# Redesigning an antibody Fv against a RelE/ParE family toxin

## The starting design and how it sits

The starting design is an antibody Fv, a pair of heavy and light variable domains, sitting over a positively charged loop of a bacterial RelE/ParE family toxin from a type II toxin-antitoxin system.

Target: MHKYTVRIADSVVKKLSKLPTDVENKIVISIESLIHNPRPHGCKKLKARDGYRVRVGDYRIIYQIIDNILTVLVLDIGHRKDIYQ

Starting design: VH: EVQLQESGPSLVKPSQTLSLTCSVTGDSISSYAWSWIRKFPGNKLEYMGYIDYDGDTDYHPSLKSRISITRDTSKNQYYLQLNSVTTEDTATYYCASLNRGVWGAGTTVTVSS VL: DIVLTQSPATLSVTPGDSVSLSCRASQSVSKYLHWYQQKSHESPRLLIKYASERASGIPSRFSGSGSGTDFTLSINSVETEDFGMYFCQQADLDDVTFGGGTKLEIK

Computed backbone of the complex, before any changes:
């Protein structure tokens, strides 16, 4: 099993610090799990750009996987775009 | 090289179901997310939905009640069904892998009695 | 939804002219903006990805710039094969919307 390095963009770190603590903790746990499995159950490829997303509650974590250097780049987090009825 | 080609009827009557096939060559549809897009007369493009590498789908909310996207991995094909069409569904329909920027040439569907 | 507004709607030029096409987003899309060319009866052709990165095989006369809400596609010394439609597409987060297009036509 390969172990990936996870790098988090500065903008993501700032967004995380503004979230309620329980939400932040769940997202951080999900990001840390990418160290051991960058393609966990429920990850999806992005529609129109390179990368993947995983969901944590009402949030999405947007990231790229660079397999040849065993690196995950966390590029963004965002609230789910649509509130479904 | 990945190539996509749409096929299906060019004329569909109102209230019927529009059914299109996208045939993919050069890669497996289990490797990507695969989309349907349409271009209306007047050049307006509308993203319709996609099917993910694991078979999960996501649809534009305006079409959610009428659209179905499915696949057959053994044929390396994915499909569009659009129910209860009207003349407003007249468009050129494209299949695409948008994360790679690769599209089919499109197929024009006219909805007319 | 994020609205992409392209201007001008039509741009009439002589081969050899240099031109700029505008795409403006209703809210920031960061750098996640792509440009396509589409000629009549052809599939769209990816020109520029991520605002400024030229796609494989695209001539150097095409370039992109901008980030956030304001984006520009530049064509230095238009060639006869460049006439056709140009549209932008945003890919912020897990989203897709398209601009209305700019028609580049011969003067």
């Amino acid at each position: 099993m390969h172990k990936y390095t996870v790098r988090i963009a500065d903008s993501v770190v700032k967004k995380l610090s503004k979230l309620p603590t329980d939400v932040e903790n769940k997202i951080v746990i999900s990001i840390e799990s990418l160290i051991h499995n960058p393609r966990p159950h429920g990850c999806k490829k992005l529609k129109a750009r390179d990368g993947y997303r995983v969901r944590v509650g009402d949030y999405r974590i947007i990231y790229q996987i660079i397999d040849n250097i065993l690196t995950v780049l966390v590029l963004d987090i965002g609230h789910r775009k649509d509130i479904y009825q | 090289e990945v190539q996509l080609q749409e096929s299906g009827p060019s004329l569909v009557k109102p209230s019927q179901t529009l059914s299109l096939t996208c045939s993919v060559t050069g890669d497996s549809i289990s490797s990507y997310a695969w989309s349907w897009i349409r271009k209306f007369p007047g050049n307006k493009l509308e993203y319709m939905g996609y099917i993910d590498y694991d078979g999960d789908t996501d649809y534009h909310p305006s079409l959610k009640s009428r659209i179905s996207i499915t696949r057959d991995t053994s044929k390396n094909q994915y499909y569009l069904q659009l129910n209860s069409v009207t003349t407003e569904d007249t468009a050129t329909y494209y299949c695409a892998s948008l994360n790679r920027g690769v599209w089919g040439a499109g197929t024009t569907v006219t909805v007319s009695s | 939804d994020i609205v992409l507004t392209q201007s001008p709607a039509t741009l009439s030029v002589t081969p050899g002219d240099s031109v700029s096409l505008s795409c403006r987003a209703s809210q920031s899309v960061s750098k996640y903006l792509h440009w396509y060319q589409q000629k009549s009866h052809e599939s769209p052709r990816l020109l520029i990805k991520y605002a400024s990165e030229r796609a494989s095989g695209i001539p150097s006369r095409f370039s992109g710039s901008g980030s956030g809400t304001d984006f520009t596609l530049s064509i230095n010394s238009v060639e006869t094969e460049d006439f056709g439609m140009y549209f932008c597409q945003q890919a912020d987060l897990d989203d897709v919307t398209f601009g209305g297009g700019t028609k580049l036509e011969i003067k």

Residues are numbered sequentially along each chain, not by an antibody scheme. Every structure and outcome here is a computed prediction, and none is a laboratory measurement.

The target loop runs from K44 to D50. The heavy chain covers its lysines, with D52 and D56 pairing with target K44, and Y47, Y50 and D58 meeting target K47. Heavy N99 hydrogen-bonds to the loop's backbone. Light Y32, Y50 and A91 gather around target R49, while light L93 and D94 reach the neighboring strands.

Each trial makes one substitution in the parent, the best design so far.

## Trial 1: heavy Y50->H

Heavy Y50, in CDR-H2, packs against target K47. Histidine leaves the Fv a weaker predicted binder, and the parent stays.

The variant has no reliable pose, so the cause is uncertain. A smaller, more polar ring may make a poor neighbor for the lysine's hydrocarbon stem.

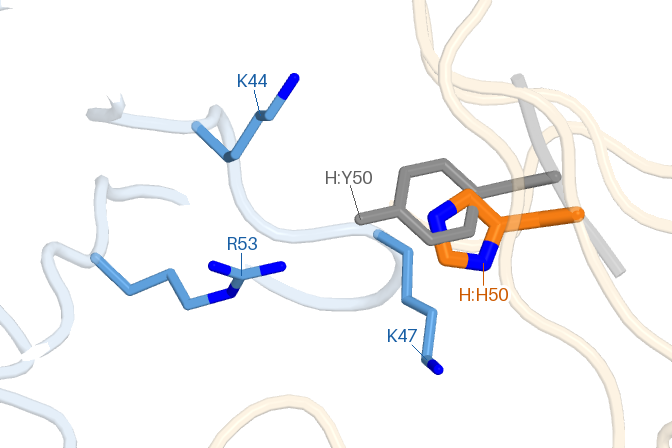
Heavy Y50->H near target K44, K47 and R53, with the old side chain in gray, the new one in orange and target residues in blue. Each close-up shows one of several predicted models, with close polar atoms joined by dashes; only those that persist from model to model count as bonds in the text.

## Trial 2: light Y32->Q

Light Y32, in CDR-L1, both packs against target R49 and hydrogen-bonds to it. With glutamine here, binding would probably be compromised, so the substitution is dropped.

Again the complex cannot be placed with confidence. Glutamine can form hydrogen bonds, but it presumably cannot reproduce the way tyrosine presents a broad face and a hydroxyl together.

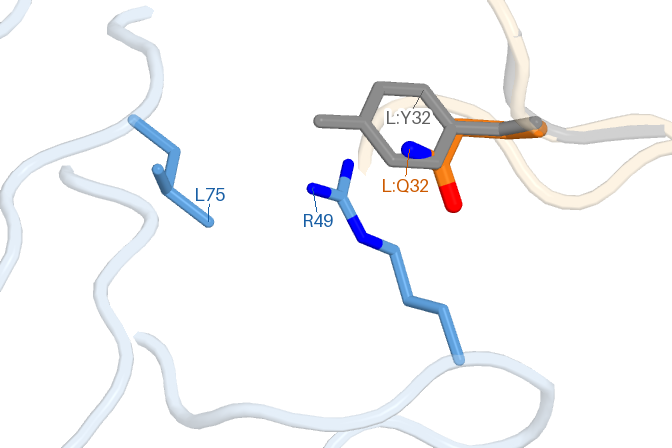
Light Y32->Q with target R49 and L75.

## Trial 3: light S30->K

Light S30, also in CDR-L1, has no steady contact with the target. With lysine, predicted binding gets better, and this variant becomes the parent.

Light K30 forms a salt bridge with target D76, although light D94 loses its bridge to target R60. The gain probably comes from giving an idle position enough reach to meet an opposite charge. Even a mostly basic site can offer a useful acid.

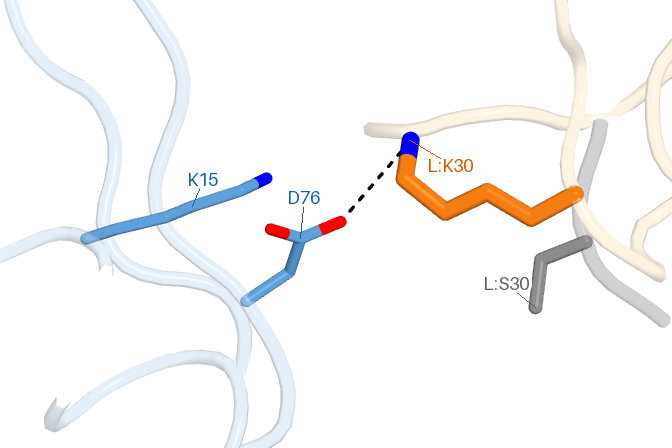
Light S30->K with target K15 and D76.

## Trial 4: light Y50->Q

Light Y50, in CDR-L2, lies against target R49 and hydrogen-bonds to the backbone of target D50. The glutamine variant should bind far less avidly than the parent, and it is set aside.

No dependable pose emerges. A plausible reading is that the rigid ring supports the arginine while holding the hydroxyl out to the backbone, and a shorter, flexible amide does neither well.

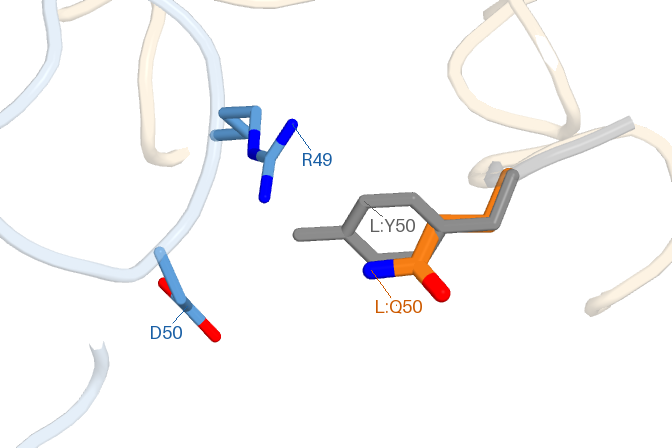
Light Y50->Q with target R49 and D50.

## Trial 5: heavy Y53->N

Heavy Y53, in CDR-H2, rests against target K45. The predicted bottom line for asparagine is essentially unaffected binding, and the parent stays.

Heavy N53 only grazes K45, while heavy D52 picks up a salt bridge to target K44. Either the ring contributes little or the bridge makes up for it.

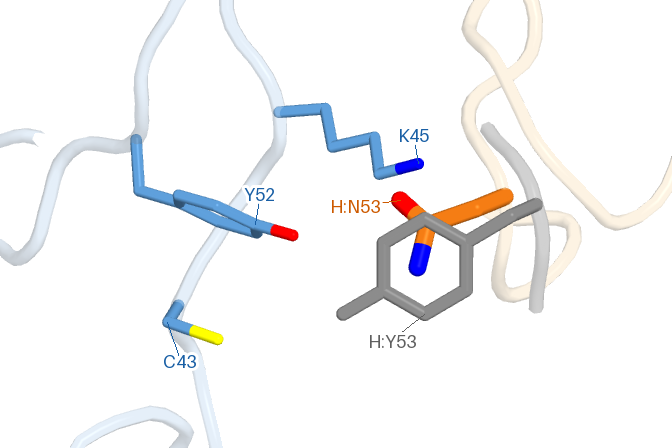
Heavy Y53->N with target C43, K45 and Y52.

## Trial 6: light L93->N

Light L93, in CDR-L3, packs onto target I62, D76 and G78 on the strands. Against the parent, the asparagine variant is predicted to be weaker, so leucine stays.

Light N93 merely brushes target R49, I62, D76 and I83. Asparagine has roughly leucine's branched shape but is polar, which suggests that this patch rewards nonpolar coverage.

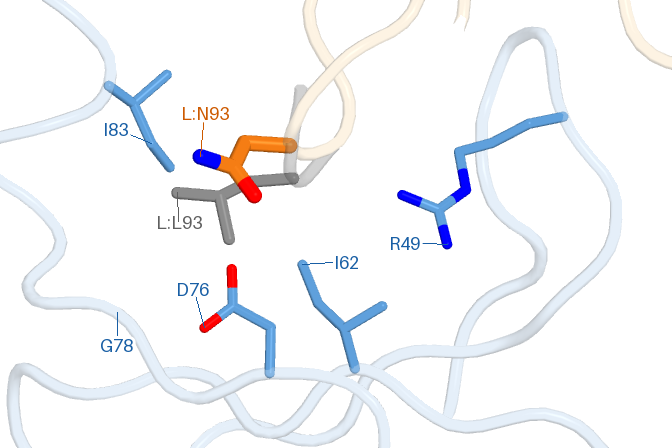
Light L93->N with target R49, I62, D76, G78 and I83.

## Trial 7: light L93->F

The same leucine, lying on target I62, D76 and G78, now changes to phenylalanine. This leaves the Fv a far stronger predicted binder, and it becomes the parent.

Light F93 keeps those contacts and extends to target R60, I77 and I83, while its backbone hydrogen-bonds to target R49. Light D94 also regains its salt bridge with R60. Because glycine has no side chain, G78 probably leaves room for a flat ring to lie close to the sheet and cover more of it than leucine can.

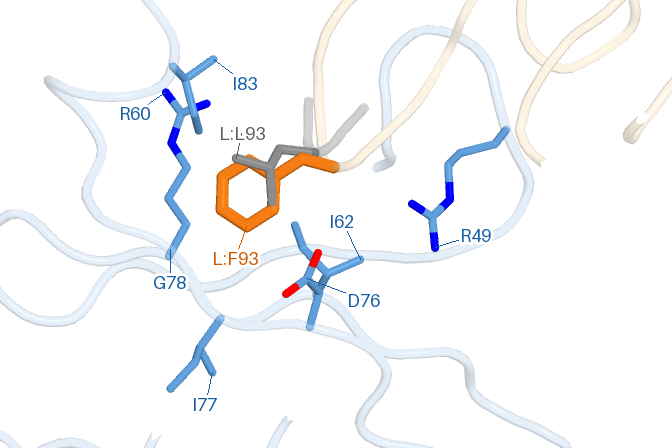
Light L93->F with target R49, R60, I62, D76, I77, G78 and I83.

## Trial 8: light Y32->F

Light Y32 still packs against and hydrogen-bonds to target R49, and phenylalanine removes only its hydroxyl. Binding would probably be compromised by this substitution, so tyrosine stays.

The ring keeps its contact with R49, but the hydrogen bond is gone. Together with the glutamine variant, this suggests that neither a ring nor a polar group is enough alone.

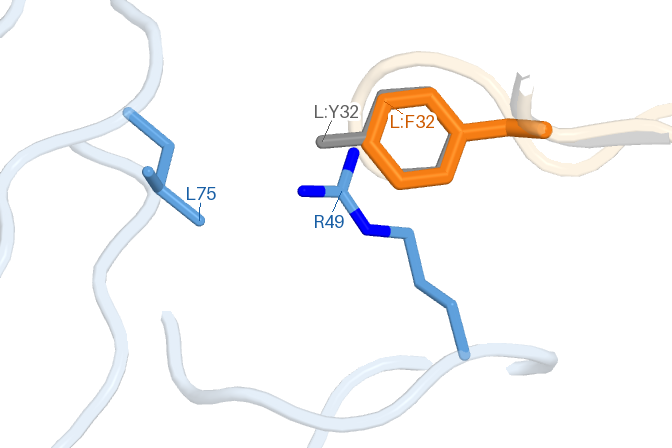
Light Y32->F with target R49 and L75.

## Trial 9: light F93->G

Light F93 covers the strand patch around target I62 and G78, and its backbone bonds to target R49. With glycine, predicted binding gets much worse, and the parent is unchanged.

The variant has no trustworthy pose. Removing the side chain presumably uncovers the patch, and glycine's flexibility may also loosen CDR-L3.

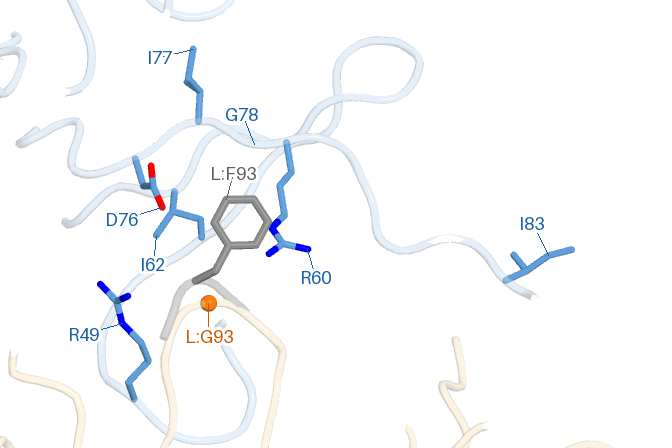
Light F93->G with target R49, R60, I62, D76, I77, G78 and I83.

## Trial 10: heavy Y50->P

In the current parent, heavy Y50 packs against target K47 and hydrogen-bonds to target R53 and the backbone of target K45. The proline variant should bind more avidly than the parent, and it is carried forward.

Heavy P50 keeps only the packing on K47. Nearby, heavy D56 gains a backbone hydrogen bond to target K44 and a salt bridge to target R55. Meanwhile heavy D52 and Y53 lose their contacts with K45, and light D94 loses its bridge to target R60.

These exchanges do not clearly explain the gain. A compact, nonpolar proline may let CDR-H2 settle differently while still supporting the lysine. Histidine fared worse on an earlier parent, so simply shrinking the residue is probably not enough.

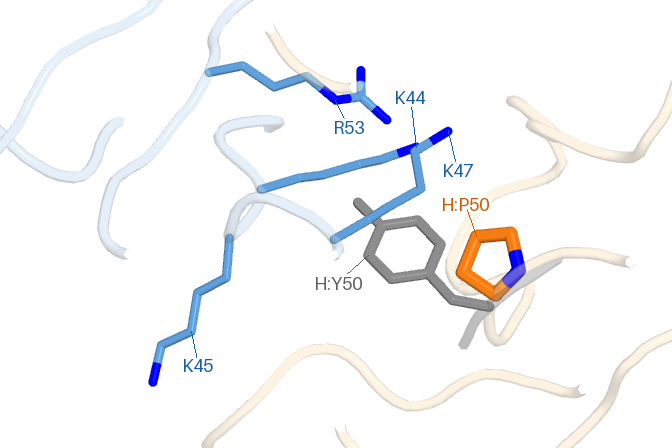
Heavy Y50->P with target K44, K45, K47 and R53.

## Trial 11: heavy D56->S

Heavy D56, in CDR-H2, now forms salt bridges with target K44, R55 and R80, plus a backbone hydrogen bond to K44. The bottom line for serine is much poorer predicted binding, so aspartate stays.

Heavy S56 retains just a hydrogen bond to K44. Heavy Y32 comes to rest on target K45, but the bridges from heavy D54 to K44 and heavy D58 to target R60 disappear, as does the bond from light F93 to target R49. A negative charge within this basic cluster seems to steady contacts well beyond its own.

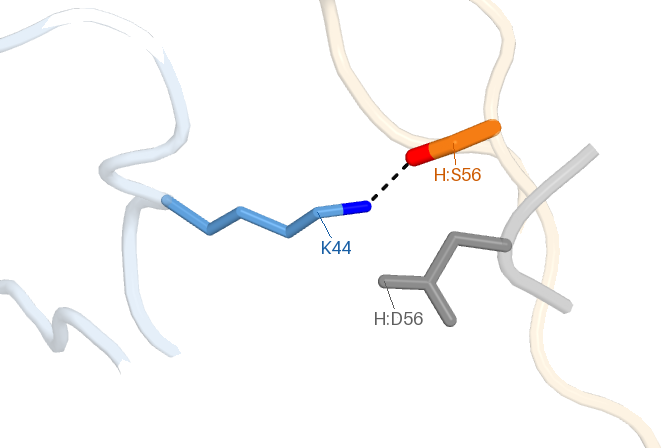
Heavy D56->S with target K44, the old binder superimposed on the new pose.

## Trial 12: heavy Y53->N

This substitution returns on a parent in which heavy Y53 has no steady target contact. Against that parent, it is predicted to be about equivalent and is not adopted.

Heavy N53 packs against target K45 and hydrogen-bonds to its backbone. Heavy D52 and D56 pack on target K44, and D52 pairs with target R53. In exchange, heavy D56 loses its backbone bond to K44 and its bridge to target R55, and heavy D58 loses its bridge to target K47. New contacts need not mean a net gain when others give way.

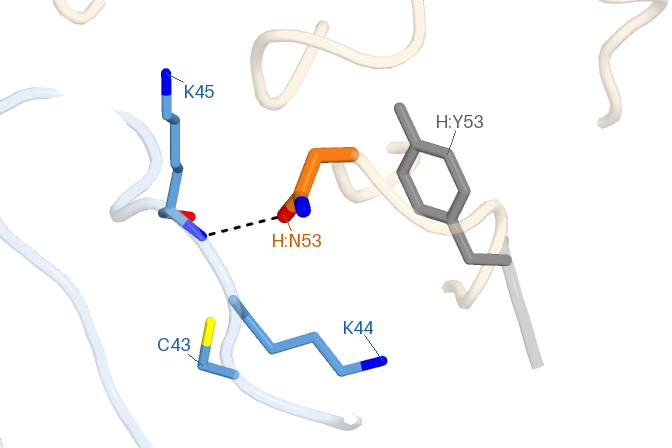
Heavy Y53->N with target C43, K44 and K45, the old binder superimposed on the new pose.

## Trial 13: heavy S31->I

Heavy S31, in CDR-H1, hydrogen-bonds through its backbone to target K45. Isoleucine leaves the Fv about as good a predicted binder, and the parent stays.

Heavy I31 makes only glancing contact with K45, and the hydrogen bond is absent. That bond seems to matter little, and the larger side chain finds little to cover.

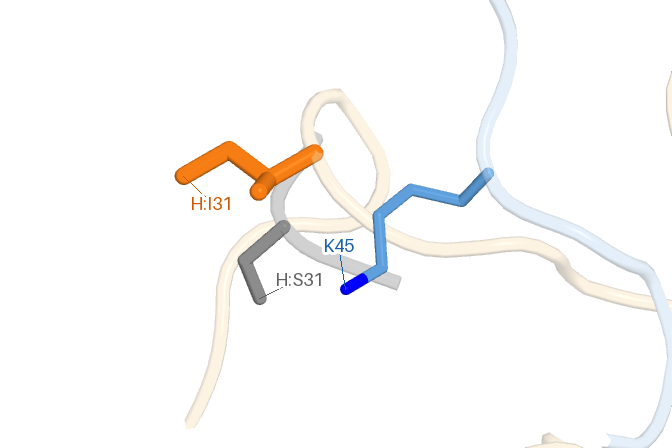
Heavy S31->I with target K45.

## Trial 14: light D92->F

Light D92, in CDR-L3, sits close to the like charge of target D76. With phenylalanine here, binding would probably be severely compromised, so aspartate stays.

Light F92 makes a backbone hydrogen bond to target R49, while light F93 loses its own. Heavy Y32 and Y53 gain packing on target K45. Heavy D56 packs on target K44 but loses its backbone bond there and its bridge to target R55.

The contacts do not fully account for so large a drop. The ring may disturb CDR-L3, or the aspartate may help position light K30. Removing an apparent repulsion is no guarantee of improvement.

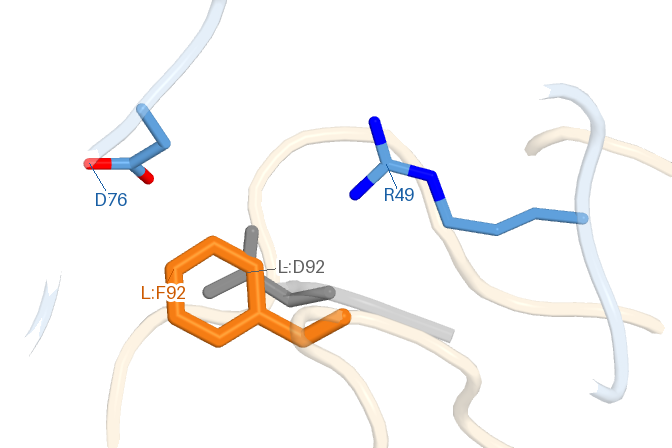
Light D92->F with target R49 and D76.

## Trial 15: heavy Y32->N

Heavy Y32, in CDR-H1, only skims target K45. With asparagine, predicted binding stays about where it was, and the parent is kept.

Heavy N32 is just as marginal. Heavy Y53 gains a backbone bond to target K44 and light V96 packs on target K47, while heavy D54 loses its bridge and heavy D56 its backbone bond to K44. The position appears peripheral.

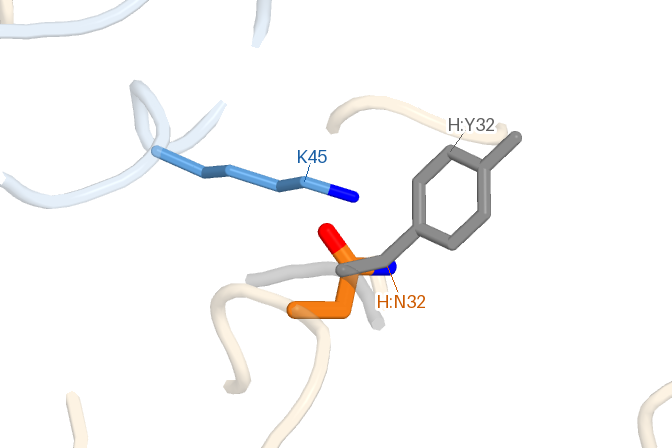
Heavy Y32->N with target K45.

## Trial 16: heavy D58->S

Heavy D58, in CDR-H2, forms salt bridges with target K47, R53 and R60. The serine variant should bind less avidly than the parent, and it is dropped.

Heavy S58 packs against target Y84 instead, and heavy D56 loses its backbone bond to target K44. As at heavy position 56, a neutral hydroxyl seems a poor replacement for a carboxylate among positive charges.

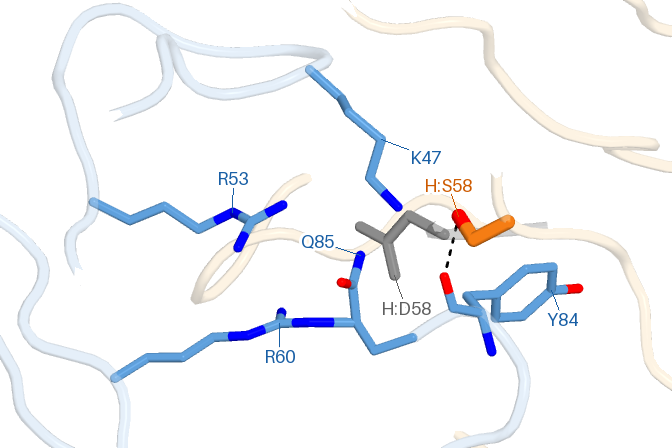
Heavy D58->S with target K47, R53, R60, Y84 and Q85.

## Trial 17: heavy N99->T

Heavy N99, in CDR-H3, hydrogen-bonds to the backbone of target L46 and K47 and packs against target A48 and R49. The predicted bottom line for threonine is little or no change in binding, so the parent stays.

Heavy T99 keeps only the packing on R49. The contacts do not explain this tolerance, though the light chain may hold the target loop well enough without those bonds.

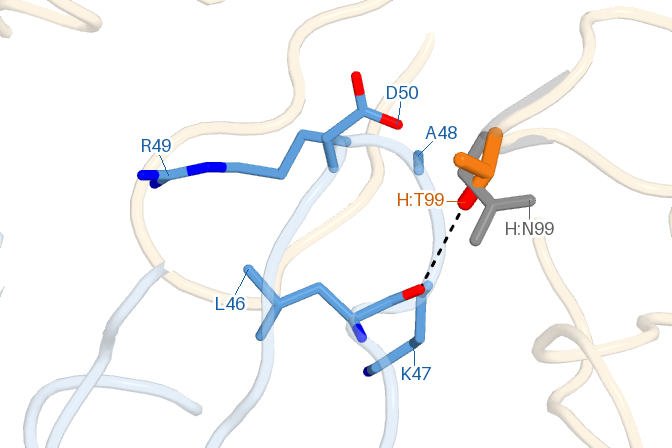
Heavy N99->T with target L46, K47, A48, R49 and D50.

## Trial 18: light F93->E

Light F93 lies across target R60, I62, D76, I77 and G78, with its backbone bonded to target R49. Against the parent, the glutamate variant is predicted to be far weaker, and phenylalanine stays.

No convincing pose is found. Although R60 is close, glutamate would bring a charge onto a partly nonpolar patch beside the acidic D76. This fits the other variants here, which together point to a need for nonpolar bulk.

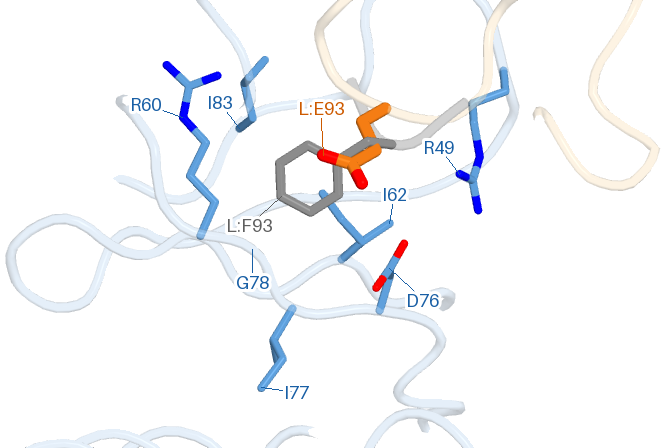
Light F93->E with target R49, R60, I62, D76, I77, G78 and I83, the variant superimposed on the earlier design's pose.

## The resulting design

The best design carries light S30->K + light L93->F + heavy Y50->P. It is predicted to bind far better than the starting design, with a confidently modelled interface.

Final design: VH: EVQLQESGPSLVKPSQTLSLTCSVTGDSISSYAWSWIRKFPGNKLEYMGPIDYDGDTDYHPSLKSRISITRDTSKNQYYLQLNSVTTEDTATYYCASLNRGVWGAGTTVTVSS VL: DIVLTQSPATLSVTPGDSVSLSCRASQSVKKYLHWYQQKSHESPRLLIKYASERASGIPSRFSGSGSGTDFTLSINSVETEDFGMYFCQQADFDDVTFGGGTKLEIK

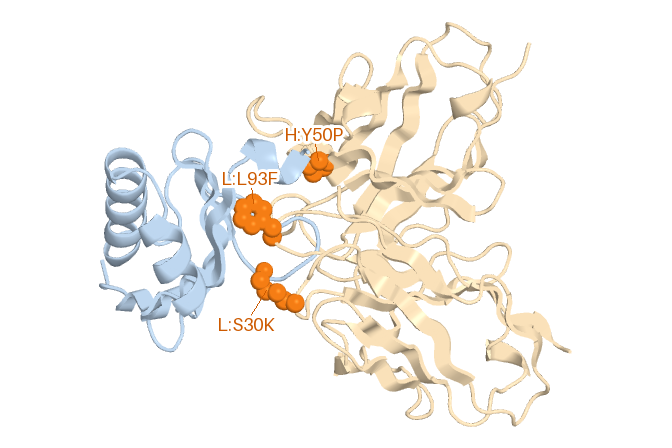
The whole final complex, with the target in pale blue, the binder in pale orange and the side chains that differ from the start as orange spheres.

## What this target wants from a binder

The predictions favor a large nonpolar side chain on the strands around target I62 and G78, best supplied here by light F93. They favor tyrosines at light positions 32 and 50 around target R49, with the hydroxyl mattering at 32.

They also favor charges matched to their local partners: heavy D56 among target K44, R55 and R80, heavy D58 among target K47, R53 and R60, and light K30 opposite target D76. Beside K47, proline does best of the residues tried at heavy position 50.

The predictions argue against glycine or polar residues at light 93, glutamine in place of either light tyrosine, serine in place of heavy D56 or D58, histidine at heavy 50 and phenylalanine at light 92. Heavy positions 31, 32 and 53, near target K45, and heavy 99 tolerate the substitutions tried but gain nothing from them.